# Working through a minibinder for uroporphyrinogen-III C-methyltransferase

The target is uroporphyrinogen-III C-methyltransferase from Vibrionaceae, possibly one domain of it.

Target sequence: MTNHTSLNSGFVSLVGAGPGDPDLLTVKGHRVIQQADVVVYDRLVSAEILALANENAEMVYVGKKLDYHCVPQDQINQILVDKAQAGKRVVRL

Starting minibinder, 86 residues: LKIEAYPANDGPPPSIEPYEQDGRIYAELYEFVNGEDIYYDVEYVMRDGRYVYIVYDEDGNEVPVEDLSDDLRALLSIALTHVNNQ

Backbone model:
């Protein structure tokens, strides 16, 4: 019996879905997107991939808005962690 | 908290799972490469008010971060944010 405790509940999945054709997703990647409570995505994720998310998922855009003001990677990581620590199933596309 | 990466293949996903044991924070870091399960031990150490990490292979030798795959480095980065967010 181990004497360690996992730090907080929650789950983060990193799914490769760049300029993606949804036919290029693995079955597991597809399922993870469909079951997510929170979907974090940037400008490179296709509308077809985003459409795989369930209707109730929170969609969080972290890409460029006005030209070059992308969300820095450290802030993206903070979003992922904050949502997961709240017990959400989080996907980063 | 468990973090997994889903690349474009159906093999077991690489993953990291931080845990606390005896007042210290560690993580199990995992990947599946060429038919083999490969595990690393991650140790978190407080330096200058923030945690940093050290990665060890199964033999206990320190592994430089630049020798790790992009997937493992992404997992380590997110796990570090989680550990510092405690």
């Amino acid at each position: 019996m181990t004497n360690h405790t996992s730090l907080n509940s929650g789950f983060v999945s990193l799914v490769g879905a760049g300029p993606g054709d949804p036919d290029l997703l693995t079955v597991k990647g597809h399922r993870v997107i469909q079951q997510a409570d929170v979907v974090v995505y940037d400008r490179l994720v296709s509308a077809e991939i985003l459409a795989l998310a369930n209707e109730n998922a929170e969609m969080v855009y972290v890409g460029k808005k006005l030209d070059y003001h992308c969300v820095p990677q450290d802030q993206i990581n903070q979003i992922l962690v904050d949502k997961a620590q709240a017990g959400k199933r989080v996907v980063r596309l | 908290l468990k973090i997994e990466a889903y690349p474009a293949n159906d093999g077991p996903p690489p993953s990291i799972e931080p845990y606390e044991q005896d007042g210290r924070i560690y993580a199990e870091l995992y990947e599946f490469v060429n038919g083999e399960d490969i595990y690393y031990d991650v140790e978190y150490v407080m330096r200058d008010g923030r945690y940093v990490y050290i990665v060890y292979d199964e033999d206990g030798n320190e592994v430089p971060v630049e020798d790790l795959s992009d997937d493992l480095r992404a997992l380590l980065s997110i796990a570090l944010t989680h550990v510092n967010n405690q």

Every structure and every outcome below is computed, not measured in a laboratory.

## The helix against L14 and L80

Explain what the mutation I78->F does to the binding of the starting design, which is the first incumbent.

It is predicted to impair binding severely, so the incumbent stays. I78 sits on the binder's helix, where it packs against L14 and L80 of the target, a nonpolar side chain on nonpolar neighbours. F78 cannot be placed with any confidence, so its contacts cannot be listed. A likely reason is size: the bulkier aromatic ring may not fit where isoleucine does.

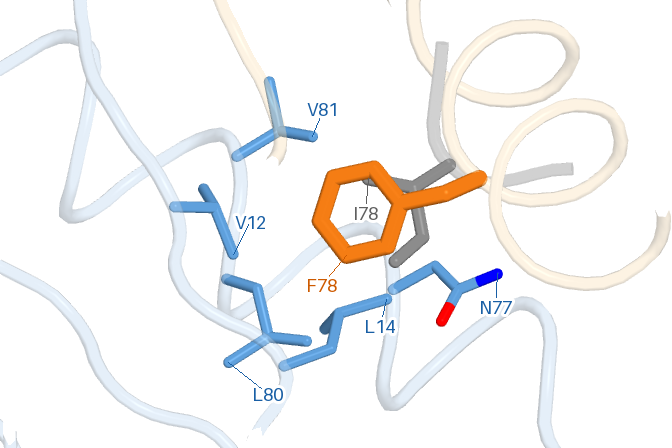
I78->F on the binder's helix, near the target's V12, L14, N77, L80 and V81, with the old side chain in gray, the new one in orange and the target's residues in blue. The close-ups each come from a single predicted structure, whose polar contacts are dashed; the text goes by what most predictions agree on, which may be fewer bonds.

## The first two strands

Is the double mutation A5->I with E20->K harmful or helpful to the complex with the target?

Neither; the prediction is roughly neutral, and the incumbent is kept. A5, on the binder's first strand, packs on the target's L14, and I5 does the same. E20, on the second strand, pairs backbone to backbone with the target's T5. K20 keeps that pairing and adds packing on L7. The T5 bond probably tolerates the swap because it belongs to the backbone, not to the side chain.

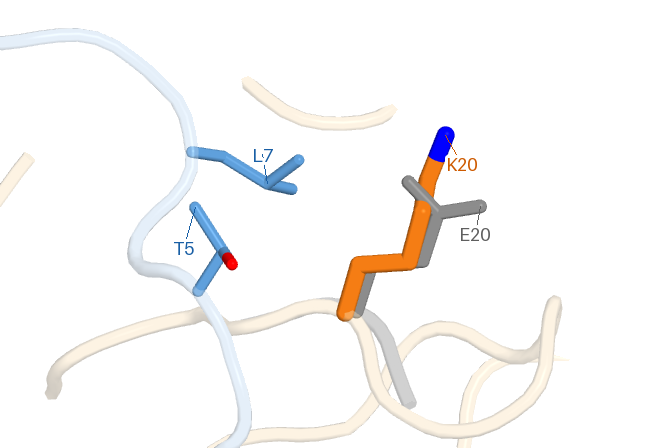
E20->K on the binder's second strand, with the target's T5 and L7.

Which better describes the variant carrying E4->D and D10->R: a stronger binder than the incumbent, or a weaker one?

Neither; it is predicted to bind equivalently, and the incumbent remains. E4 lies on the first strand, with its backbone bonded to the target's V12 and L14 and its side chain packed on F11. D4 keeps both backbone bonds, gives up F11 and gains a hydrogen bond to S13. In a loop, D10 only grazes the target's T26, and R10 has no lasting contact at all. Aspartate keeps glutamate's charge on a shorter side chain, which may be why so little changes at position 4.

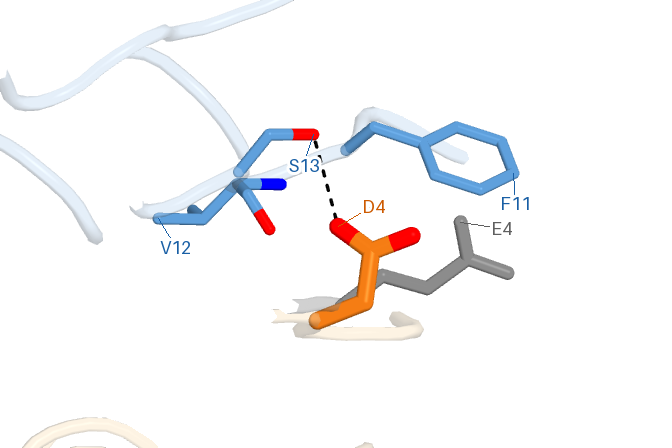
E4->D on the binder's first strand, with the target's F11, V12 and S13.

With respect to the target, does the variant with L1->M and P18->K bind more tightly than the incumbent?

No; binding is predicted to be weaker, and the variant is dropped. L1, at the start of the chain, has backbone bonds to the target's S6, L7 and N8 and packs on G10 and F11. M1 loses all of these and makes only light contact with G10, V12, V81 and A84. Next door, K2 loses its backbone bond with V12. On the second strand, P18 lightly touches S6 and L7, while K18 holds neither. The losses fit the outcome, but the pair cannot say which mutation is to blame.

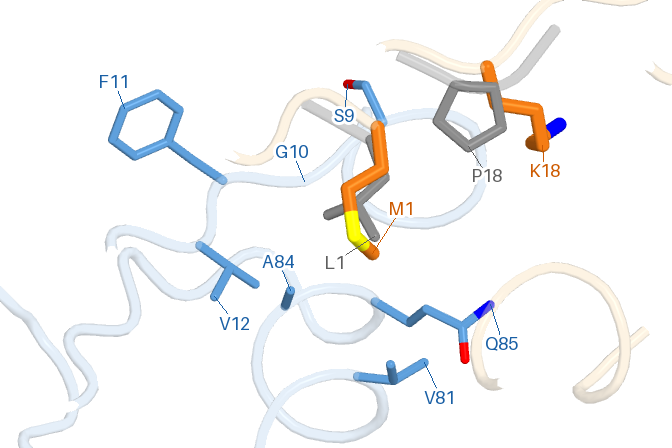
L1->M and P18->K in the binder, with the target's S9, G10, F11, V12, V81, A84 and Q85.

Does the variant with Y6->F and E20->L show enhanced affinity over the incumbent?

No, the predicted affinity is comparable, and the incumbent holds its place. Y6, on the first strand, packs on the target's S13, V15, K28 and V32, with backbone bonds to L14 and G16. F6 keeps every one of these contacts. L20 keeps the backbone bond with T5 and adds packing on L7. The inference at position 6 is that the aromatic ring matters more than tyrosine's hydroxyl.

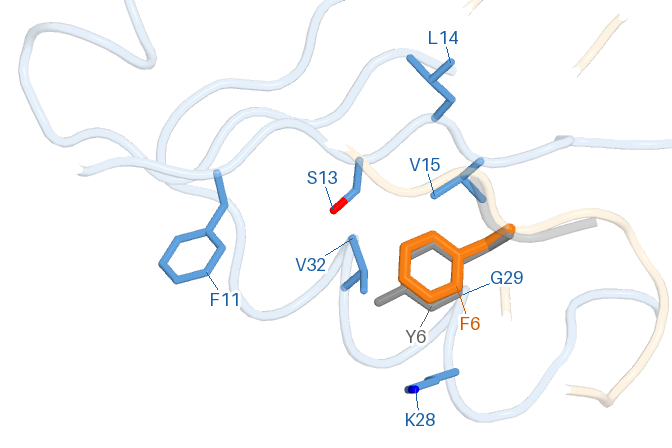
Y6->F on the binder's first strand, with the target's F11, S13, L14, V15, K28, G29 and V32.

Explain what E17->D does to the binding of the binder.

It is predicted to leave binding about unchanged, and the incumbent goes on as before. E17, on the second strand, hydrogen-bonds to the target's S6. D17 has the same charge but a shorter reach, and it only brushes H4 and S6. Losing the bond costs little in the prediction, so this contact is probably a minor one.

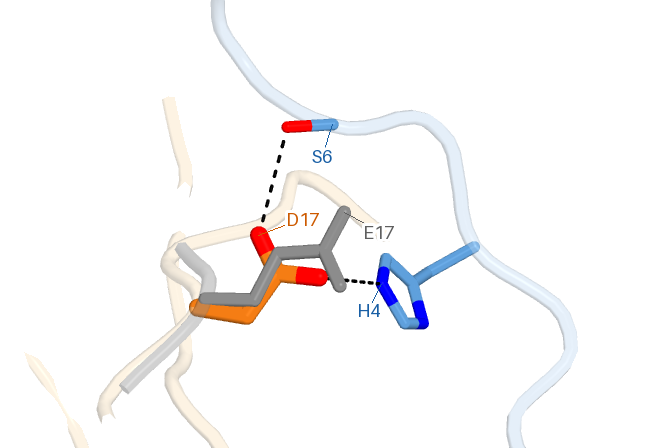
E17->D on the binder's second strand, with the target's H4 and S6.

Is Y19->L harmful or helpful to the complex with the target?

Neither; it is predicted to be roughly neutral, so nothing is carried forward. Y19, also on the second strand, packs its ring on the target's H4. L19 lacks an aromatic ring and keeps no steady contact with the target. That the prediction barely moves suggests the packing on H4 contributes little.

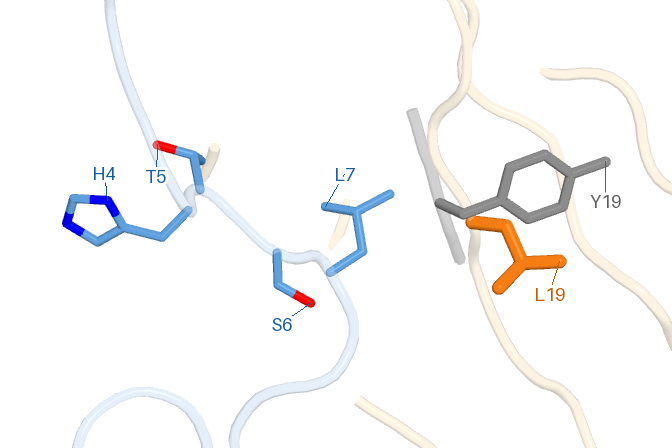
Y19->L on the binder's second strand, with the target's H4, T5, S6 and L7.

## The two ends of the chain and the first strand

Which better describes the variant with L1->M and E4->V: a stronger binder than the incumbent, or a weaker one?

A stronger binder, by prediction, and it becomes the new incumbent. M1 now packs on the target's A84 and Q85, in place of L1's backbone bonds to S6, L7 and N8 and its packing on G10 and F11. V4 keeps the backbone bonds with V12 and L14 but not E4's packing on F11. Counting contacts does not explain the gain. One possibility is polarity: uncharged valine may suit the largely nonpolar stretch from F11 to V15 better than glutamate. The two mutations came together, so neither can claim the credit, though M1 is evidently no bar to a good prediction.

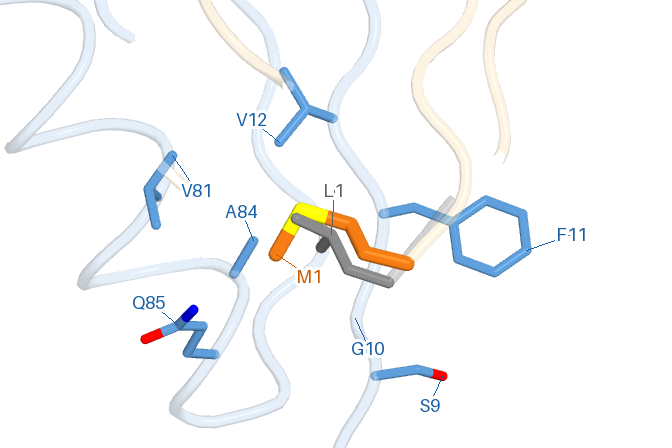
L1->M at the start of the binder, with the target's S9, G10, F11, V12, V81, A84 and Q85.

With respect to the target, does the N85->Q variant of the binder bind more tightly than this new incumbent?

No; binding is predicted to be weaker, and N85 stays. N85 lies just past the helix, hydrogen-bonded to the target's Q78, D82 and Q85 and packed on V81 and Q85. Q85 in the binder keeps the bonds to the target's D82 and Q85, but loses the one to Q78 and the packing. Both side chains carry the same amide group, so the extra length of glutamine is the likely problem.

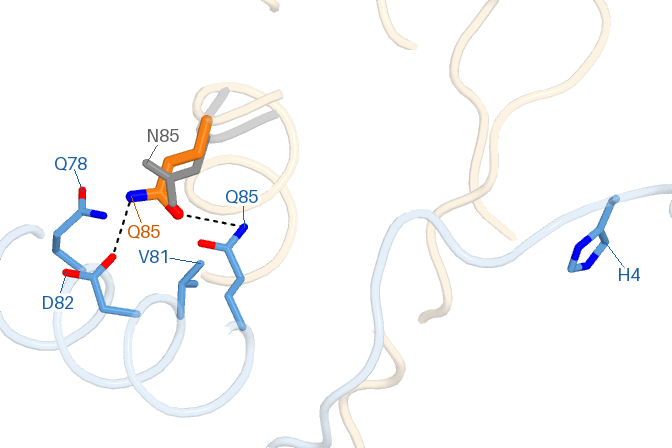
N85->Q near the end of the binder, with the target's H4, Q78, V81, D82 and Q85.

Does the variant with K2->M and Y6->E show enhanced affinity over the incumbent?

No, the predicted affinity is diminished, and both mutations are set aside. M2 keeps K2's backbone bond with the target's V12, adds one with G10 and packs on F11. E6 gains a salt bridge with K28, but loses the packing on S13 and V32 and the backbone bond with G16. The new charge pair apparently does not make up for the lost aromatic packing. That points towards Y6->E, although the variant does not test it alone.

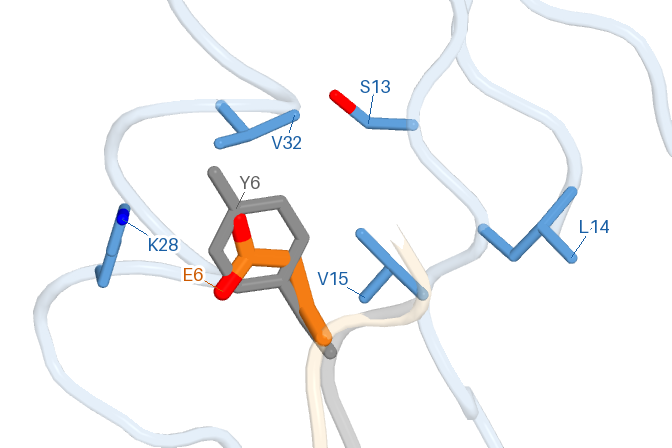
Y6->E on the binder's first strand, with the target's S13, L14, V15, K28 and V32.

Explain what D10->L and Q86->E together do to the binding of the binder.

They are predicted to impair it, and the incumbent is unchanged. D10 has only a passing contact with the target's T26, and L10 has nothing steady. Q86, the last residue, has no steady contact with the target, whereas E86 lightly touches N3 and T5. These small shifts do not explain the loss, and the two mutations cannot be told apart.

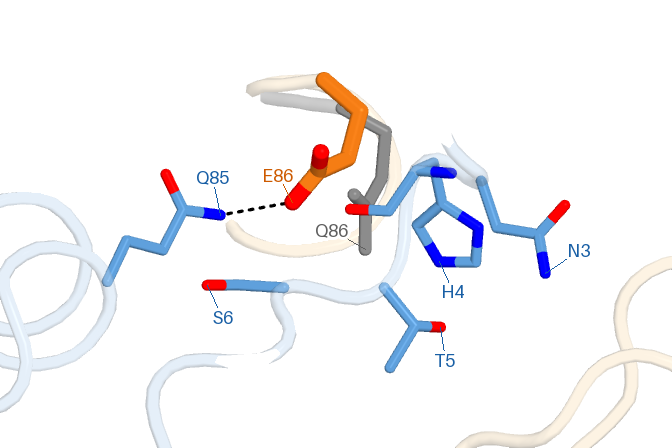
Q86->E at the end of the binder, with the target's N3, H4, T5, S6 and Q85.

## The helix facing N8 and Q85

Is H82->D harmful or helpful to the complex with the target?

Helpful, according to the prediction, and D82 is carried forward in a new incumbent. H82, on the helix, packs on the target's V81 and Q85 and hydrogen-bonds to Q85. D82 keeps the bond to Q85, adds hydrogen bonds to N8 from both its side chain and its backbone, and packs on N8 and V81. Elsewhere, M1 gains packing on G10 and V81, and K2 gains a backbone bond with G10. A small, charged side chain probably suits the polar pair N8 and Q85. This mutation was made alone, so the predicted gain is its own.

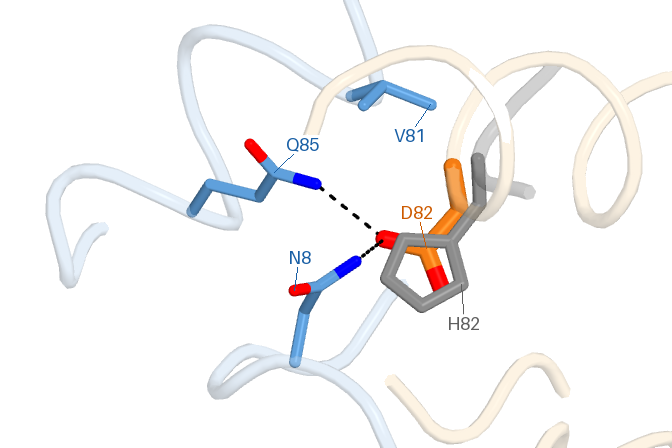
H82->D on the binder's helix, with the target's N8, V81 and Q85.

Which better describes the N85->S variant: a stronger binder than the incumbent, or a weaker one?

Neither; it is predicted to bind equivalently, and N85 is retained. S85 keeps only a hydrogen bond to the target's Q85, without the bonds to Q78 and D82 or the packing on V81. On contacts alone this looks like a larger loss than glutamine's, yet the prediction is kinder. Size may be the difference: a short polar residue seems to be tolerated here where a longer one is not.

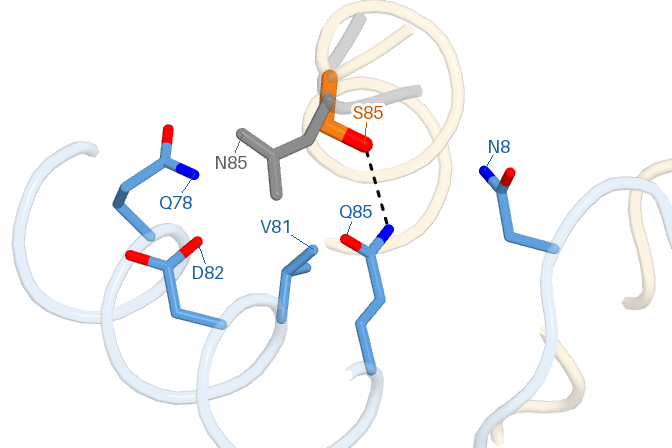
N85->S near the end of the binder, with the target's N8, Q78, V81, D82 and Q85.

With respect to the target, does the variant with K2->R and D82->L bind more tightly than the incumbent?

No; binding is predicted to be weaker, and the incumbent survives. R2 loses the backbone bonds with G10 and V12 and makes only loose contact around F11. L82 packs on the target's V81 and Q85 but has no hydrogen bonds to N8 or Q85. M1 trades V81 for N8, and the binder's I25 and V83 both come off L7. Leucine's nonpolar side chain cannot replace aspartate's hydrogen bonds, a plausible part of the loss, but K2->R may share the blame.

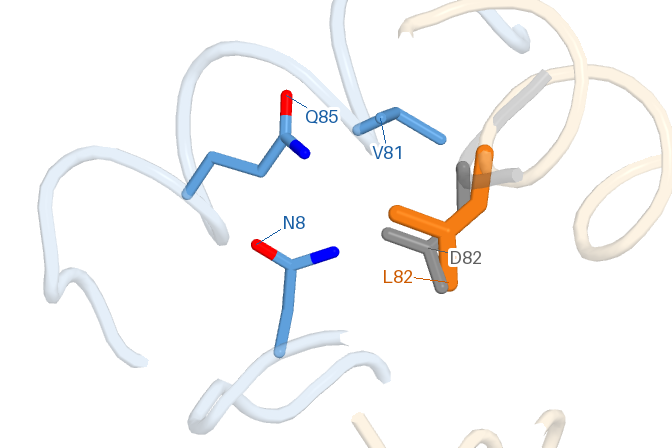
D82->L on the binder's helix, with the target's N8, V81 and Q85.

## The second strand, the tail and position 2

Does the Y19->F variant show enhanced affinity over the incumbent?

No, the predicted affinity is comparable, and Y19 stays. F19 packs on the target's H4 just as tyrosine does. The hydroxyl seems dispensable, in keeping with the earlier leucine variant, where even the ring could go.

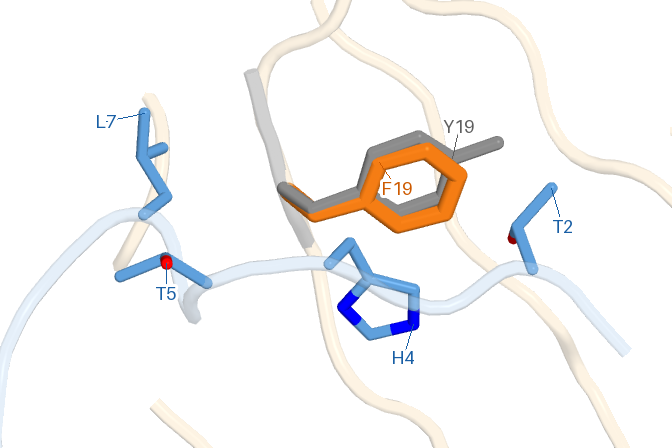
Y19->F on the binder's second strand, with the target's T2, H4, T5 and L7.

Explain what Q21->D does to the binding of the binder.

It is expected to leave binding about unchanged, so the incumbent stands. Q21, further along the second strand, makes only slight contact with the target's H4, and D21 does no more. With so little contact on either side of the change, a neutral result is unsurprising.

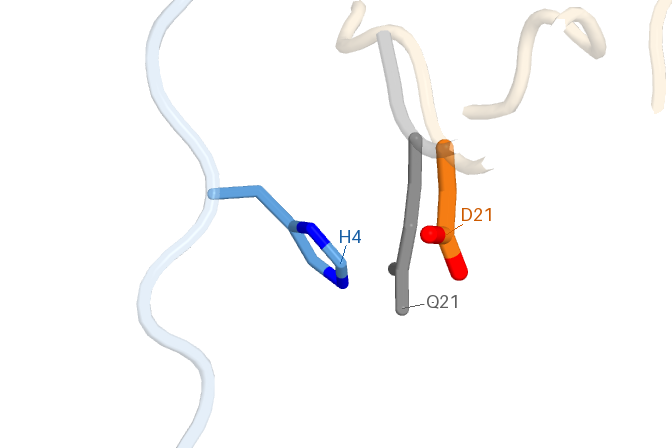
Q21->D on the binder's second strand, with the target's H4.

Is the double mutation P18->I with N85->R harmful or helpful to the complex with the target?

Harmful, in the prediction, and neither mutation is kept. I18 matches P18, with the same backbone pairing and packing on the target's L7. R85 forms a salt bridge with D82 and still packs on V81, but loses the hydrogen bonds to Q78 and Q85. E17 also loses its bond to S6. Arginine's bulk may be the trouble, as glutamine's length may have been, though the pairing leaves this unproven.

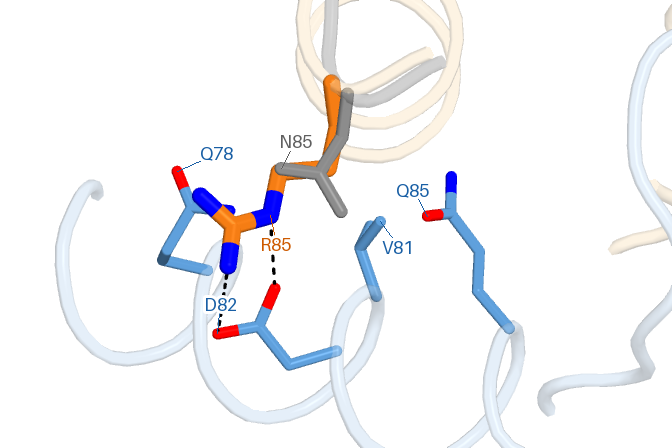
N85->R near the end of the binder, with the target's Q78, V81, D82 and Q85.

Which better describes the K2->F variant: a stronger binder than the incumbent, or a weaker one?

Neither; it is predicted to bind equivalently, and K2 remains. F2 keeps the backbone bonds with the target's G10 and V12 and the packing on F11, while V4 gains packing on S13. Lysine's charge therefore seems unnecessary here.

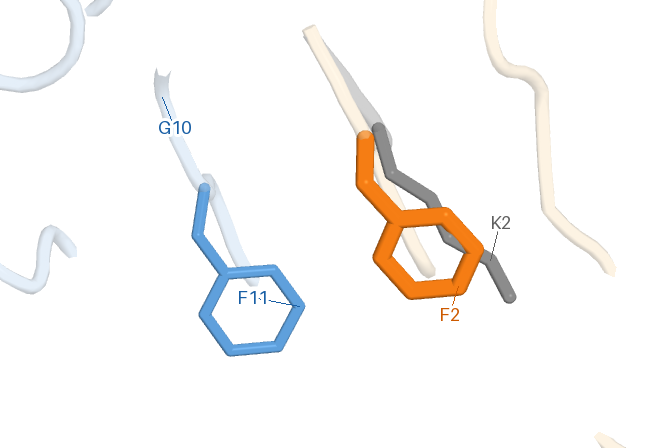
K2->F on the binder's first strand, with the target's G10 and F11.

## What this target wants from a binder

The overall best is the starting design with L1->M, E4->V and H82->D, predicted to be far better than the start.

Final design: MKIVAYPANDGPPPSIEPYEQDGRIYAELYEFVNGEDIYYDVEYVMRDGRYVYIVYDEDGNEVPVEDLSDDLRALLSIALTDVNNQ

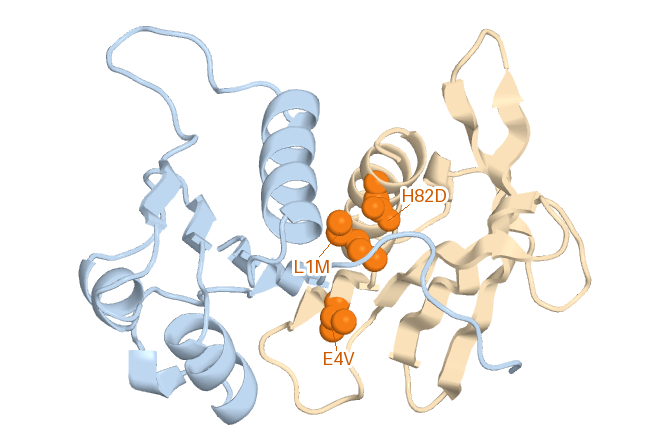
The whole final complex, with the target in pale blue, the binder in pale orange and the side chains that differ from the start as orange spheres.

The predictions favor a first strand that pairs by its backbone with the target's G10 to G16. Position 6 wants an aromatic ring over S13, V15, K28 and V32; phenylalanine serves as well as tyrosine, and glutamate is suspect. Position 4 accepts a short acid, but valine is part of the best design. Position 2 tolerates phenylalanine, while arginine is doubtful.

On the helix, position 78 calls for isoleucine against L14 and L80, and phenylalanine is the one to avoid. Position 82 favors aspartate, which can hydrogen-bond to N8 and Q85; leucine is a poor prospect, though it was tried only alongside another mutation. Just beyond, position 85 suits a small polar residue, asparagine or serine, better than glutamine and probably arginine.

The second strand is more forgiving. Positions 17, 19 and 21 can change with little predicted effect, and position 20 looks similarly tolerant. Lysine at position 18 remains under suspicion, since methionine at position 1, its partner in that weaker variant, also belongs to the best design.